Redesigning a minibinder for a Butyrivibrio 4'-phosphopantetheinyl transferase

The target was a 4'-phosphopantetheinyl transferase family protein from an unclassified Butyrivibrio.

Target sequence: MKIENTLYVMNIDILEDQVQFDLWYDKMPEFRKRKVDALKPHRSKLLSLGAGMLLDKAMKDCGFDDYEIELSENGKPRIKGRGDVFFNISHSGEMVVLGISDKEIGVDIEKVKHFKESLVNYVFMPQDQDLAKELMMSESDMDKVYTRLWTVKESIMKHCGKGISLSPKNILLRLENGKIKASSAACDCEALNLIPYEIDDYQITICSECEDFTLLKPF

Starting binder: MAEEIYRALMRELRRILREGERRFREFRRRHRGSPGYEEALKRERQELDGYREYIRSRIRQLEIQ

A model of the two together, with the target as the first chain:
Amino acid sequence: MKIENTLYVMNIDILEDQVQFDLWYDKMPEFRKRKVDALKPHRSKLLSLGAGMLLDKAMKDCGFDDYEIELSENGKPRIKGRGDVFFNISHSGEMVVLGISDKEIGVDIEKVKHFKESLVNYVFMPQDQDLAKELMMSESDMDKVYTRLWTVKESIMKHCGKGISLSPKNILLRLENGKIKASSAACDCEALNLIPYEIDDYQITICSECEDFTLLKPF
Amino acid sequence: MAEEIYRALMRELRRILREGERRFREFRRRHRGSPGYEEALKRERQELDGYREYIRSRIRQLEIQ
Repeated sequence: MKIENTLYVMNIDILEDQVQFDLWYDKMPEFRKRKVDALKPHRSKLLSLGAGMLLDKAMKDCGFDDYEIELSENGKPRIKGRGDVFFNISHSGEMVVLGISDKEIGVDIEKVKHFKESLVNYVFMPQDQDLAKELMMSESDMDKVYTRLWTVKESIMKHCGKGISLSPKNILLRLENGKIKASSAACDCEALNLIPYEIDDYQITICSECEDFTLLKPF
Repeated sequence: MAEEIYRALMRELRRILREGERRFREFRRRHRGSPGYEEALKRERQELDGYREYIRSRIRQLEIQ
């Protein structure tokens, strides 16, 4: 079966209803139930359940009646026995997203937020901050610009799968022909597409060699 | 088991955070009284703050997945 490049998006607000929460929880595989149970904050439980719902939906859309999750050596989830299916999950605020492809993929979502100067200086090299200034000539919201660049770096790091050994400082961003491009001595990312989505006050970036992803809001 | 690998990664991220905090304490101990200490201390504190915020972000992403 051919995998359709898809970005699944969900707001967890439907899970604030206890009847809906219980219904979806009961449908989850044991590993997801255990993860939801282990989380103490209520919002964290909703986000984890939402991640499980998106994963189940994506697997059914790919034609899988049954699947097992394993982790790569760097902790990135994969489908056991399916080297031709790649997915990546992210969450922020009340949103959960899942990207799926027949090629490696990284996805990141972030609610627009204010970045402390210390975080900006830790994550963004001078070249990245020059890019931010350039983007602010057409987008005046500094928080939105930095949030976008954050999702770009995180999506690349997730795509490259190097885990904790890859620092955000090792990824340099620039503008090229109106598009954000990245380079790194630590991973080969120059040829990757950095596909932006904006939904409400959230920024989303997909890092993939593929160019187009269908957006789906299944719940 | 997938849960075991996930927990090992979480421990590693927390270890990295503690390492940053330890380096900051060593910096203070080694450099107190040196010329430019106050400016250097301010830079080191800002670096630790950024590092802490970044590592916490990574932990939050992993904890619910």

All structures and binding effects here were computed rather than measured, and the predictions may be mistaken.

1. The first candidate replaced binder residues L to R at position 13 and E to D at position 47. It underperformed the starting baseline in silico and was dropped. L13, in the first helix, had rested against target I164, and E47, in the second, against target Y122. Burying a charge or shortening a side chain could have disturbed those contacts, but the new pose was too uncertain to say.

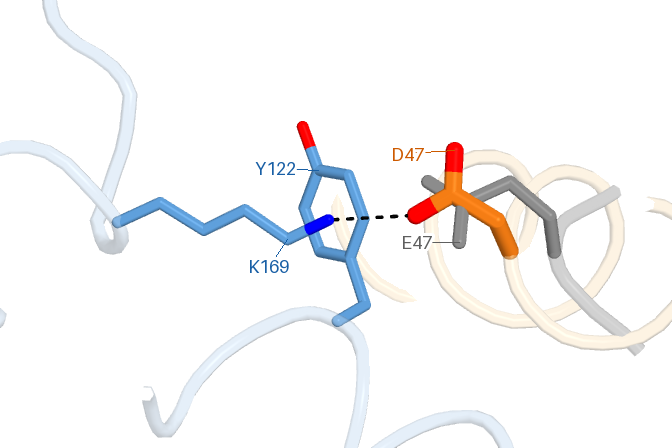
E to D at position 47 near target Y122 and K169, with the old side chain gray, the new one orange and target residues blue. Dashes in these pictures mark polar contacts in a single prediction; the text goes by what most predictions agree on, which may be fewer bonds.

2. I to L at position 5 and Y to L at position 6 left predicted affinity about level, and the baseline stayed. In the first helix, I5 had packed against target L71, whereas L5 only grazed N74, G75, G163 and I164. Position 6 lost its faint touch on L71. This end of the binder appeared to tolerate some rearrangement.

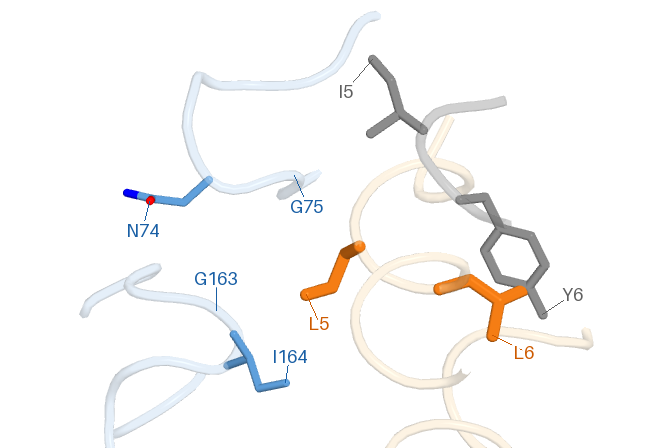
I to L at position 5 and Y to L at position 6 near target N74, G75, G163 and I164, with the old binder overlaid on the new pose.

3. E to K at position 53 and R to Q at position 58, both in the second helix, scored about even with the baseline and were not kept. K53 still packed against target L119, but a salt bridge to target K116 became a meeting of like charges. Q58 hydrogen-bonded to target E154, which arginine had only brushed, while binder Y54 lost its bond to that glutamate. The effects may have cancelled.

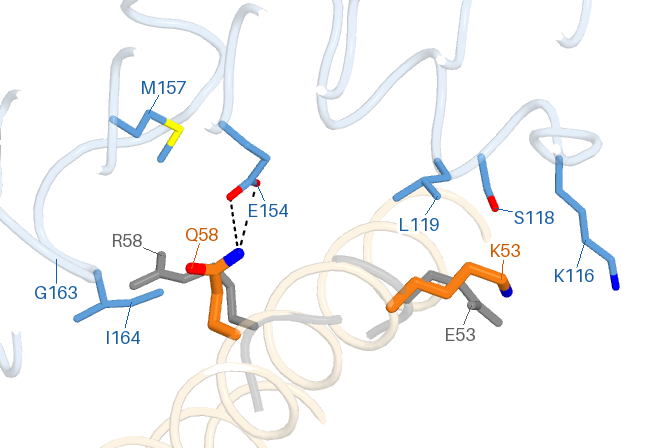
E to K at position 53 and R to Q at position 58, with target K116, L119, E154 and I164.

4. Pairing R to Q at position 58 with Q to N at position 65 brought a predicted gain, making this the new baseline. Q58 bonded to target E154 and packed against I164. At the binder's tip, the shorter N65 preserved the hydrogen bonds to target R32 and the I89 backbone and added one to H91. The backbone of binder L62 and E63 also engaged target K35. Both amides found polar partners, so neither could claim sole credit.

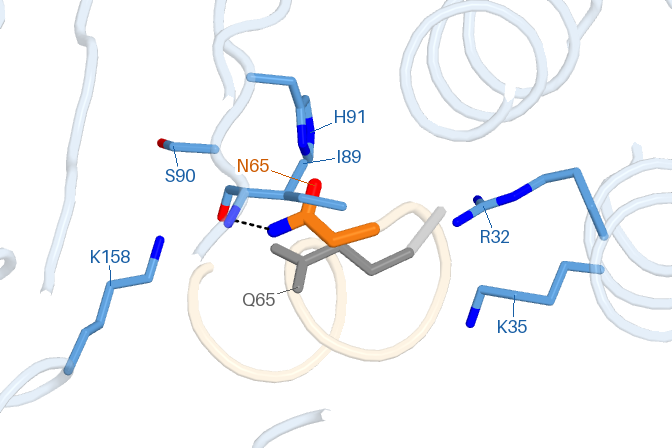
Q to N at position 65 among target R32, K35, I89 and H91.

5. L to F at position 13 and E to I at position 63 made no appreciable difference in silico, so neither was retained. F13 leaned on target I164 as leucine had, suggesting room for a larger hydrophobic group. Near the end of the second helix, I63 packed against target L39 but lacked the backbone bond E63 had made to K35, perhaps an even trade.

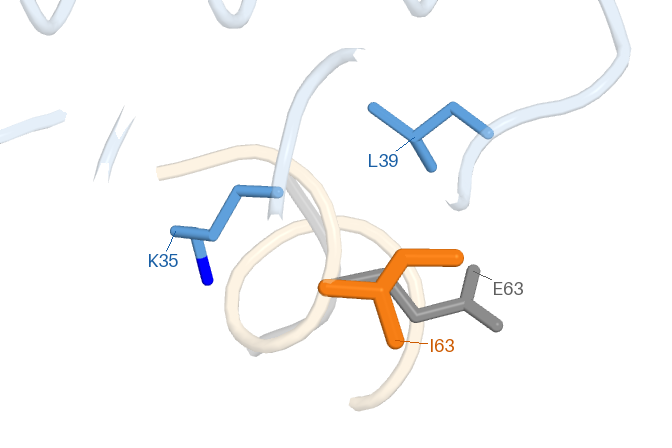
E to I at position 63 beside target K35 and L39.

6. Y to R at position 51 and Y to R at position 54 lowered predicted affinity, leaving the baseline in place. Both arginines still lay against target Y122. R54 also kept target P168 and bonded to the L166 backbone, but lost tyrosine's packing against W150. A flexible, charged chain was probably a poor substitute for a ring among these largely nonpolar residues.

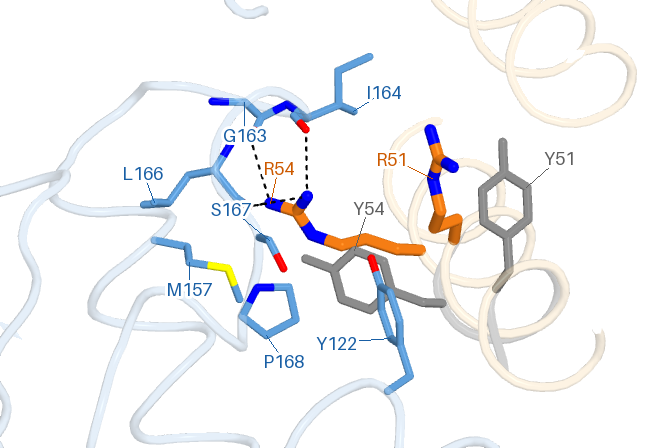
Y to R at positions 51 and 54 near target Y122, L166 and P168.

7. With Y to L at position 6 and Y to E at position 51, the candidate outperformed the baseline in silico and took its place. The local contacts explained little: position 6 still skimmed target K35 and L71, and position 51 still packed against Y122. Elsewhere, binder A2 met target L71, binder E3 formed a salt bridge with target R34, and binder E12 regained target I164. Removing the bulky rings may have let the first helix settle closer.

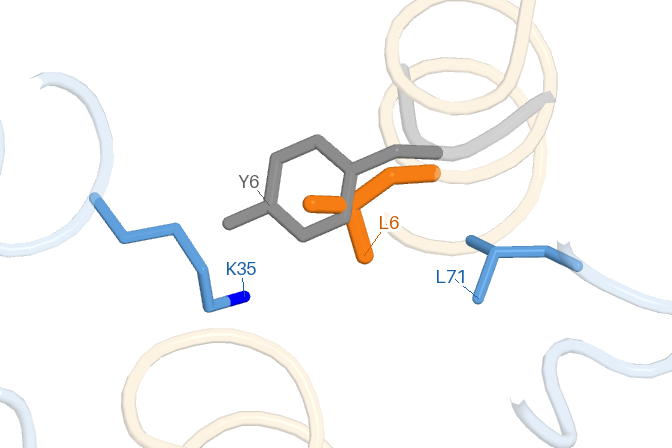
Y to L at position 6 near target K35 and L71.

8. I to Q at position 5 and Y to W at position 54 were computed to be unfavorable together and were discarded. Q5 maintained the packing against target L71. W54 spread onto target V123 and M157 but lost tyrosine's hydrogen bond to E154, and binder A2 and E12 slipped off their partners. The larger ring may have shifted the binder, although the more polar position 5 could also have contributed.

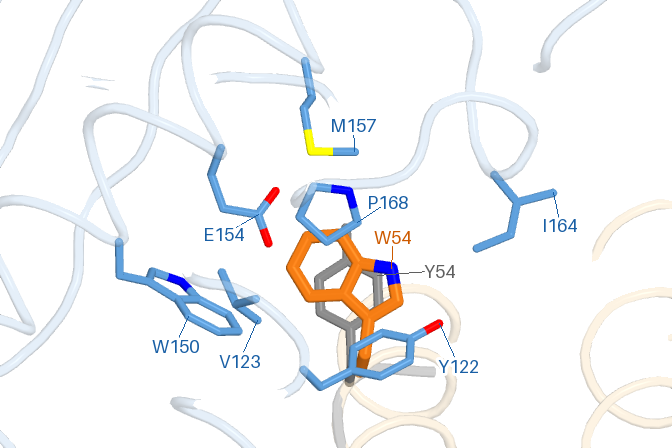
Y to W at position 54 among target Y122, V123, W150, E154 and M157.

9. The candidate with E to P at position 53 and N to P at position 65 scored below the baseline and was set aside. P53 still touched target L119, but proline lacks the backbone NH that a helix needs midway along. P65 kept its backbone bond to target R32 while losing asparagine's bonds to I89 and H91. Helix strain and missing polar contacts were both plausible costs.

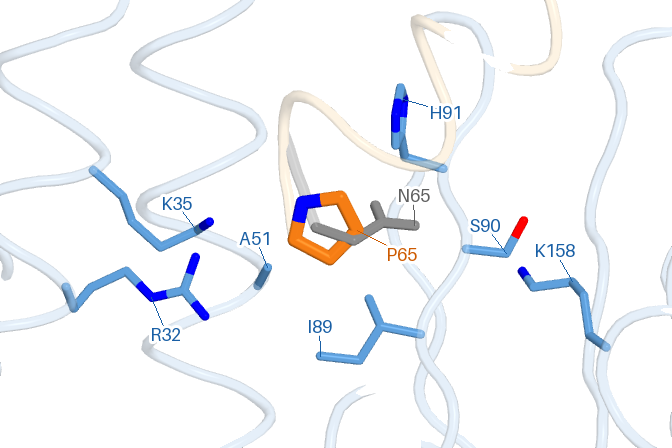
N to P at position 65 with target R32, I89 and H91.

10. A predicted loss followed E to N at position 53 and Y to F at position 54, and the baseline held. The shorter N53 scarcely reached target L119, where glutamate had packed. F54 stayed against target Y122, W150 and P168 and added M157, but had no hydroxyl to offer E154. Either lost contact might have mattered, as might asparagine's weaker preference for helices.

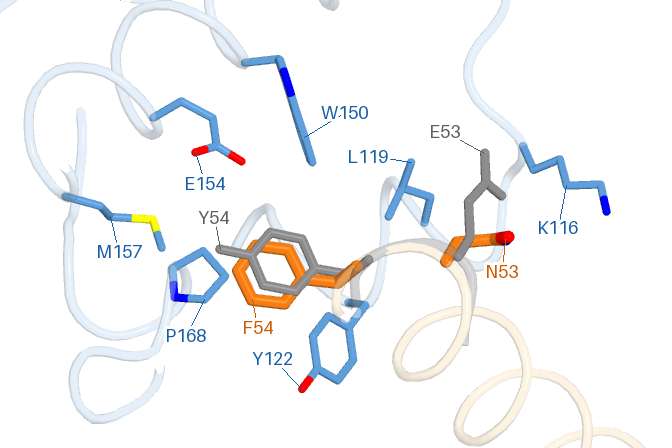
E to N at position 53 and Y to F at position 54 near target L119, Y122, W150 and E154.

11. R to F at position 60 and I to L at position 64 underperformed in silico and were not adopted. F60 packed against target H91, which arginine had hardly reached. L64 remained among target L39, S44, L47 and H91, but lost contact with S48 and the backbone bonds to R32 and S48. Isoleucine's branching may have positioned the backbone better in this pocket.

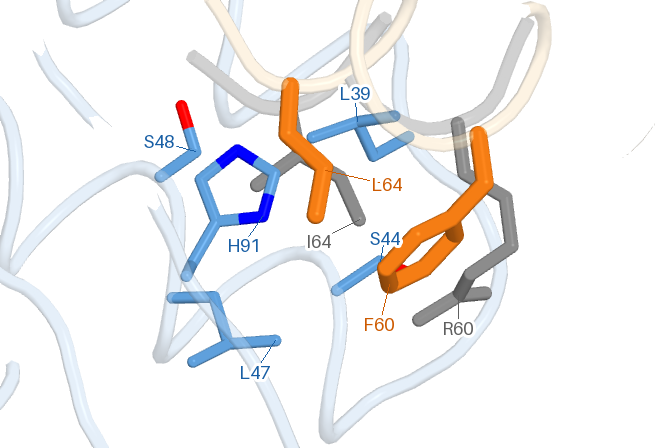
R to F at position 60 and I to L at position 64 with target L39, S44, L47, S48 and H91.

12. Predicted affinity was lower with E to I at position 51 and Y to L at position 54, so the baseline remained. I51 drew back from target Y122. L54 retained the packing against target Y122, W150 and P168, but neither it nor binder Q58 bonded to E154. Hydrophobic contact alone seemed insufficient here, with a flat ring gone and the target's carboxylate deprived of those partners.

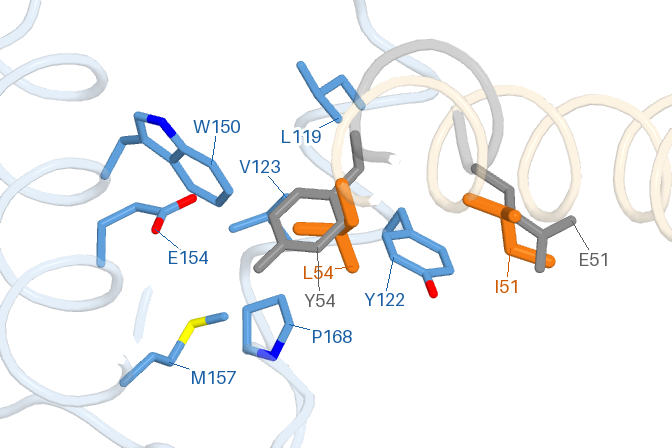
E to I at position 51 and Y to L at position 54 near target Y122, W150, E154 and P168.

13. E to I at position 47 and E to D at position 51 scored below the baseline and went no further. Position 47 lost its glancing contact with target Y122, while D51 packed against that tyrosine and added a hydrogen bond. Binder E12 and Q46, however, lost packing against target I164 and E117. The local contacts did not explain the result, though aspartate generally suits helices less well than glutamate.

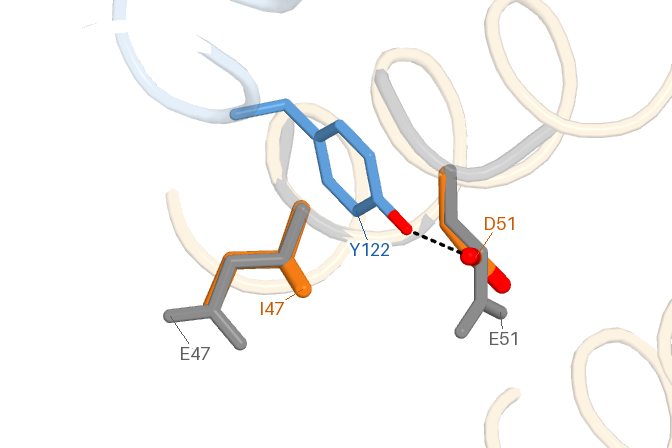
E to I at position 47 and E to D at position 51 beside target Y122.

14. E to A at position 53 and Y to K at position 54 produced a large predicted loss and were rejected. Alanine no longer reached target L119. Lysine merely grazed target Y122 and P168 and lost both W150 and E154, despite a charge that might have suited the glutamate. Stripping the packing from these neighbouring positions probably removed a central support of the interface.

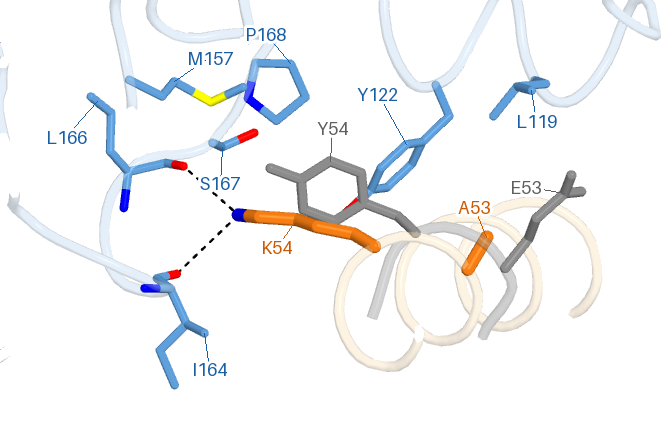
E to A at position 53 and Y to K at position 54 near target L119, Y122 and P168.

15. L to Q at position 6 and E to I at position 51 were computed to be unfavorable, and the baseline stood. Q6 brushed target K35 and L71 as leucine had, and I51 still packed against Y122. Binder Q46 lost its packing against target E117 and S118, but the replaced positions offered no clear explanation. Both candidates carrying I51 had now underperformed, hinting that glutamate suited the site better.

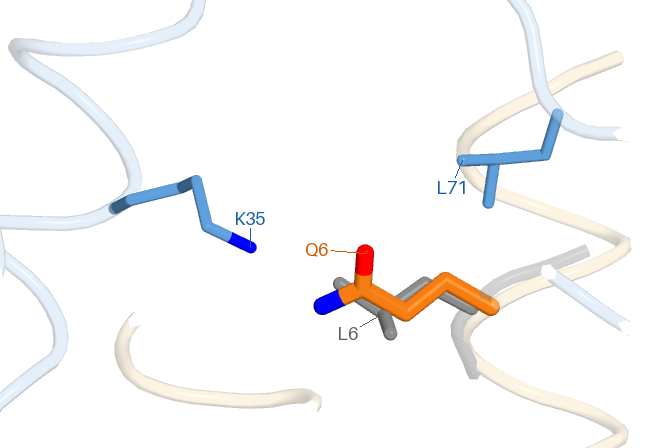
L to Q at position 6 near target K35 and L71.

16. The candidate carrying E to W at position 51 and E to W at position 63 scored far below the baseline and was dropped. W51 lay against target Y122, and W63 exchanged the backbone bond to target K35 for packing against L39. Binder A2, E12 and Q46 all lost contacts. Isoleucine had made the same exchange at position 63 in a neutral candidate, so bulk or the loss of negative charge at both sites was a likelier cause.

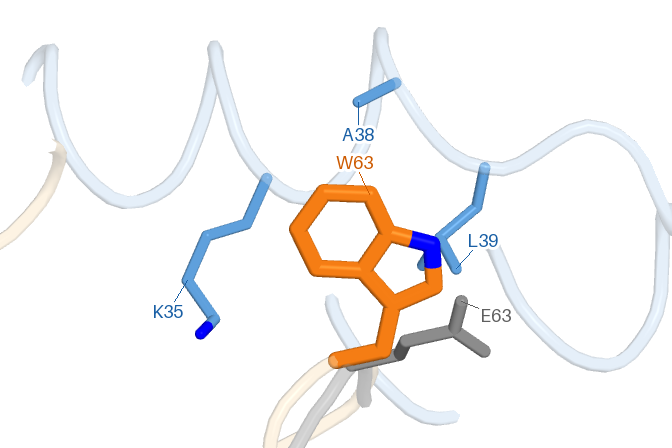
E to W at position 63 beside target K35, A38 and L39.

17. L to V at position 9 and Y to F at position 54 left predicted affinity essentially unchanged, and the baseline was kept. V9 packed against target N74 as leucine had. F54 again held target Y122, W150, M157 and P168 without bonding to E154. This suggested that the ring mattered more than its hydroxyl, and that N53 may have been the greater liability in candidate 10.

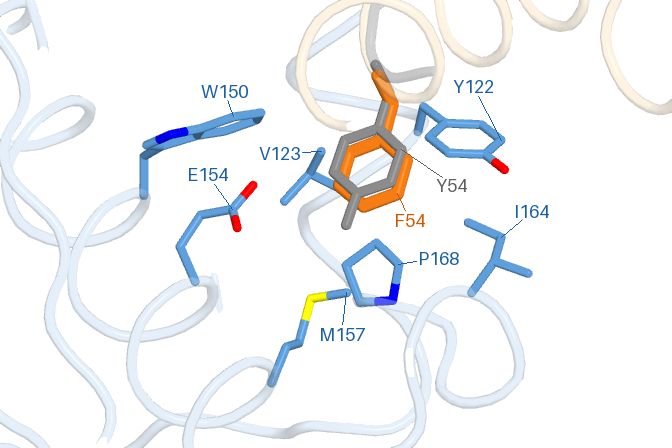
Y to F at position 54 among target Y122, W150, E154, M157 and P168.

18. Y to W at position 54 and N to E at position 65 greatly underperformed in silico and were not kept. W54 again packed more broadly but lost the hydrogen bond to target E154. E65 formed a salt bridge with target K158 and bonded to H91, while giving up the bond to the I89 backbone. These plentiful contacts did not explain the drop; crowding by tryptophan or the cost of burying a carboxylate may have outweighed them.

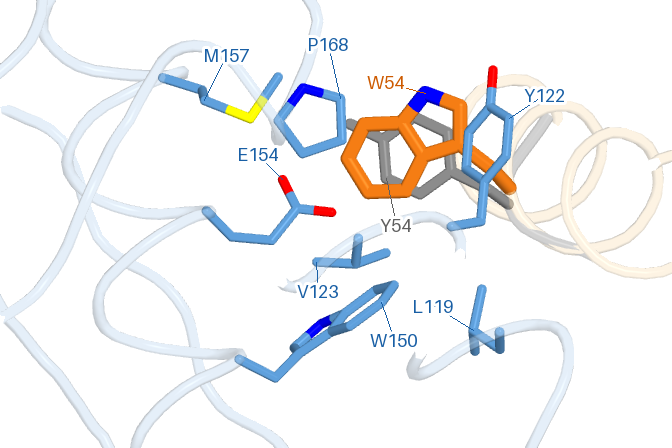
Y to W at position 54 with target Y122, V123, W150, E154 and M157.

The best design was candidate 7, with a confidently modelled interface and predicted affinity far higher than at the start. It carried Y to L at position 6, Y to E at position 51, R to Q at position 58 and Q to N at position 65.

Final binder: MAEEILRALMRELRRILREGERRFREFRRRHRGSPGYEEALKRERQELDGEREYIRSQIRQLEIN

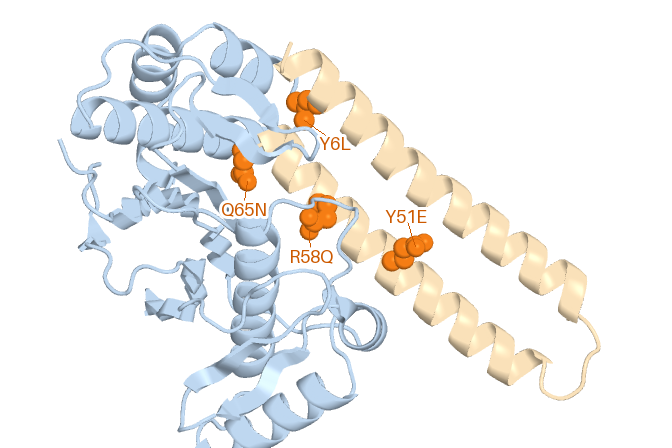
The final complex, with the target pale blue, the binder pale orange and the side chains that differ from the start as orange spheres.

Because replacements came in pairs, preferences at single positions remained inferences. The predictions favored an interface carried mainly by the binder's second helix and tip. Position 54 preferred a tyrosine or phenylalanine ring against target Y122, W150 and P168, supported by glutamate at 51 against Y122, a long side chain at 53 against L119, and glutamine at 58 bonding to E154. The tip did best with isoleucine at 64 in the pocket around target L39, L47 and H91, and a short amide at 65 bonding to I89 and H91. On the first helix, the predictions favored leucine at 6 and hydrophobic side chains at 5, 9 and 13, facing target L71, N74 and I164. They argued against a positive charge at 13 or 54, leucine or tryptophan at 54, paired tryptophans at 51 and 63, proline at 53 or 65, and glutamate at 65.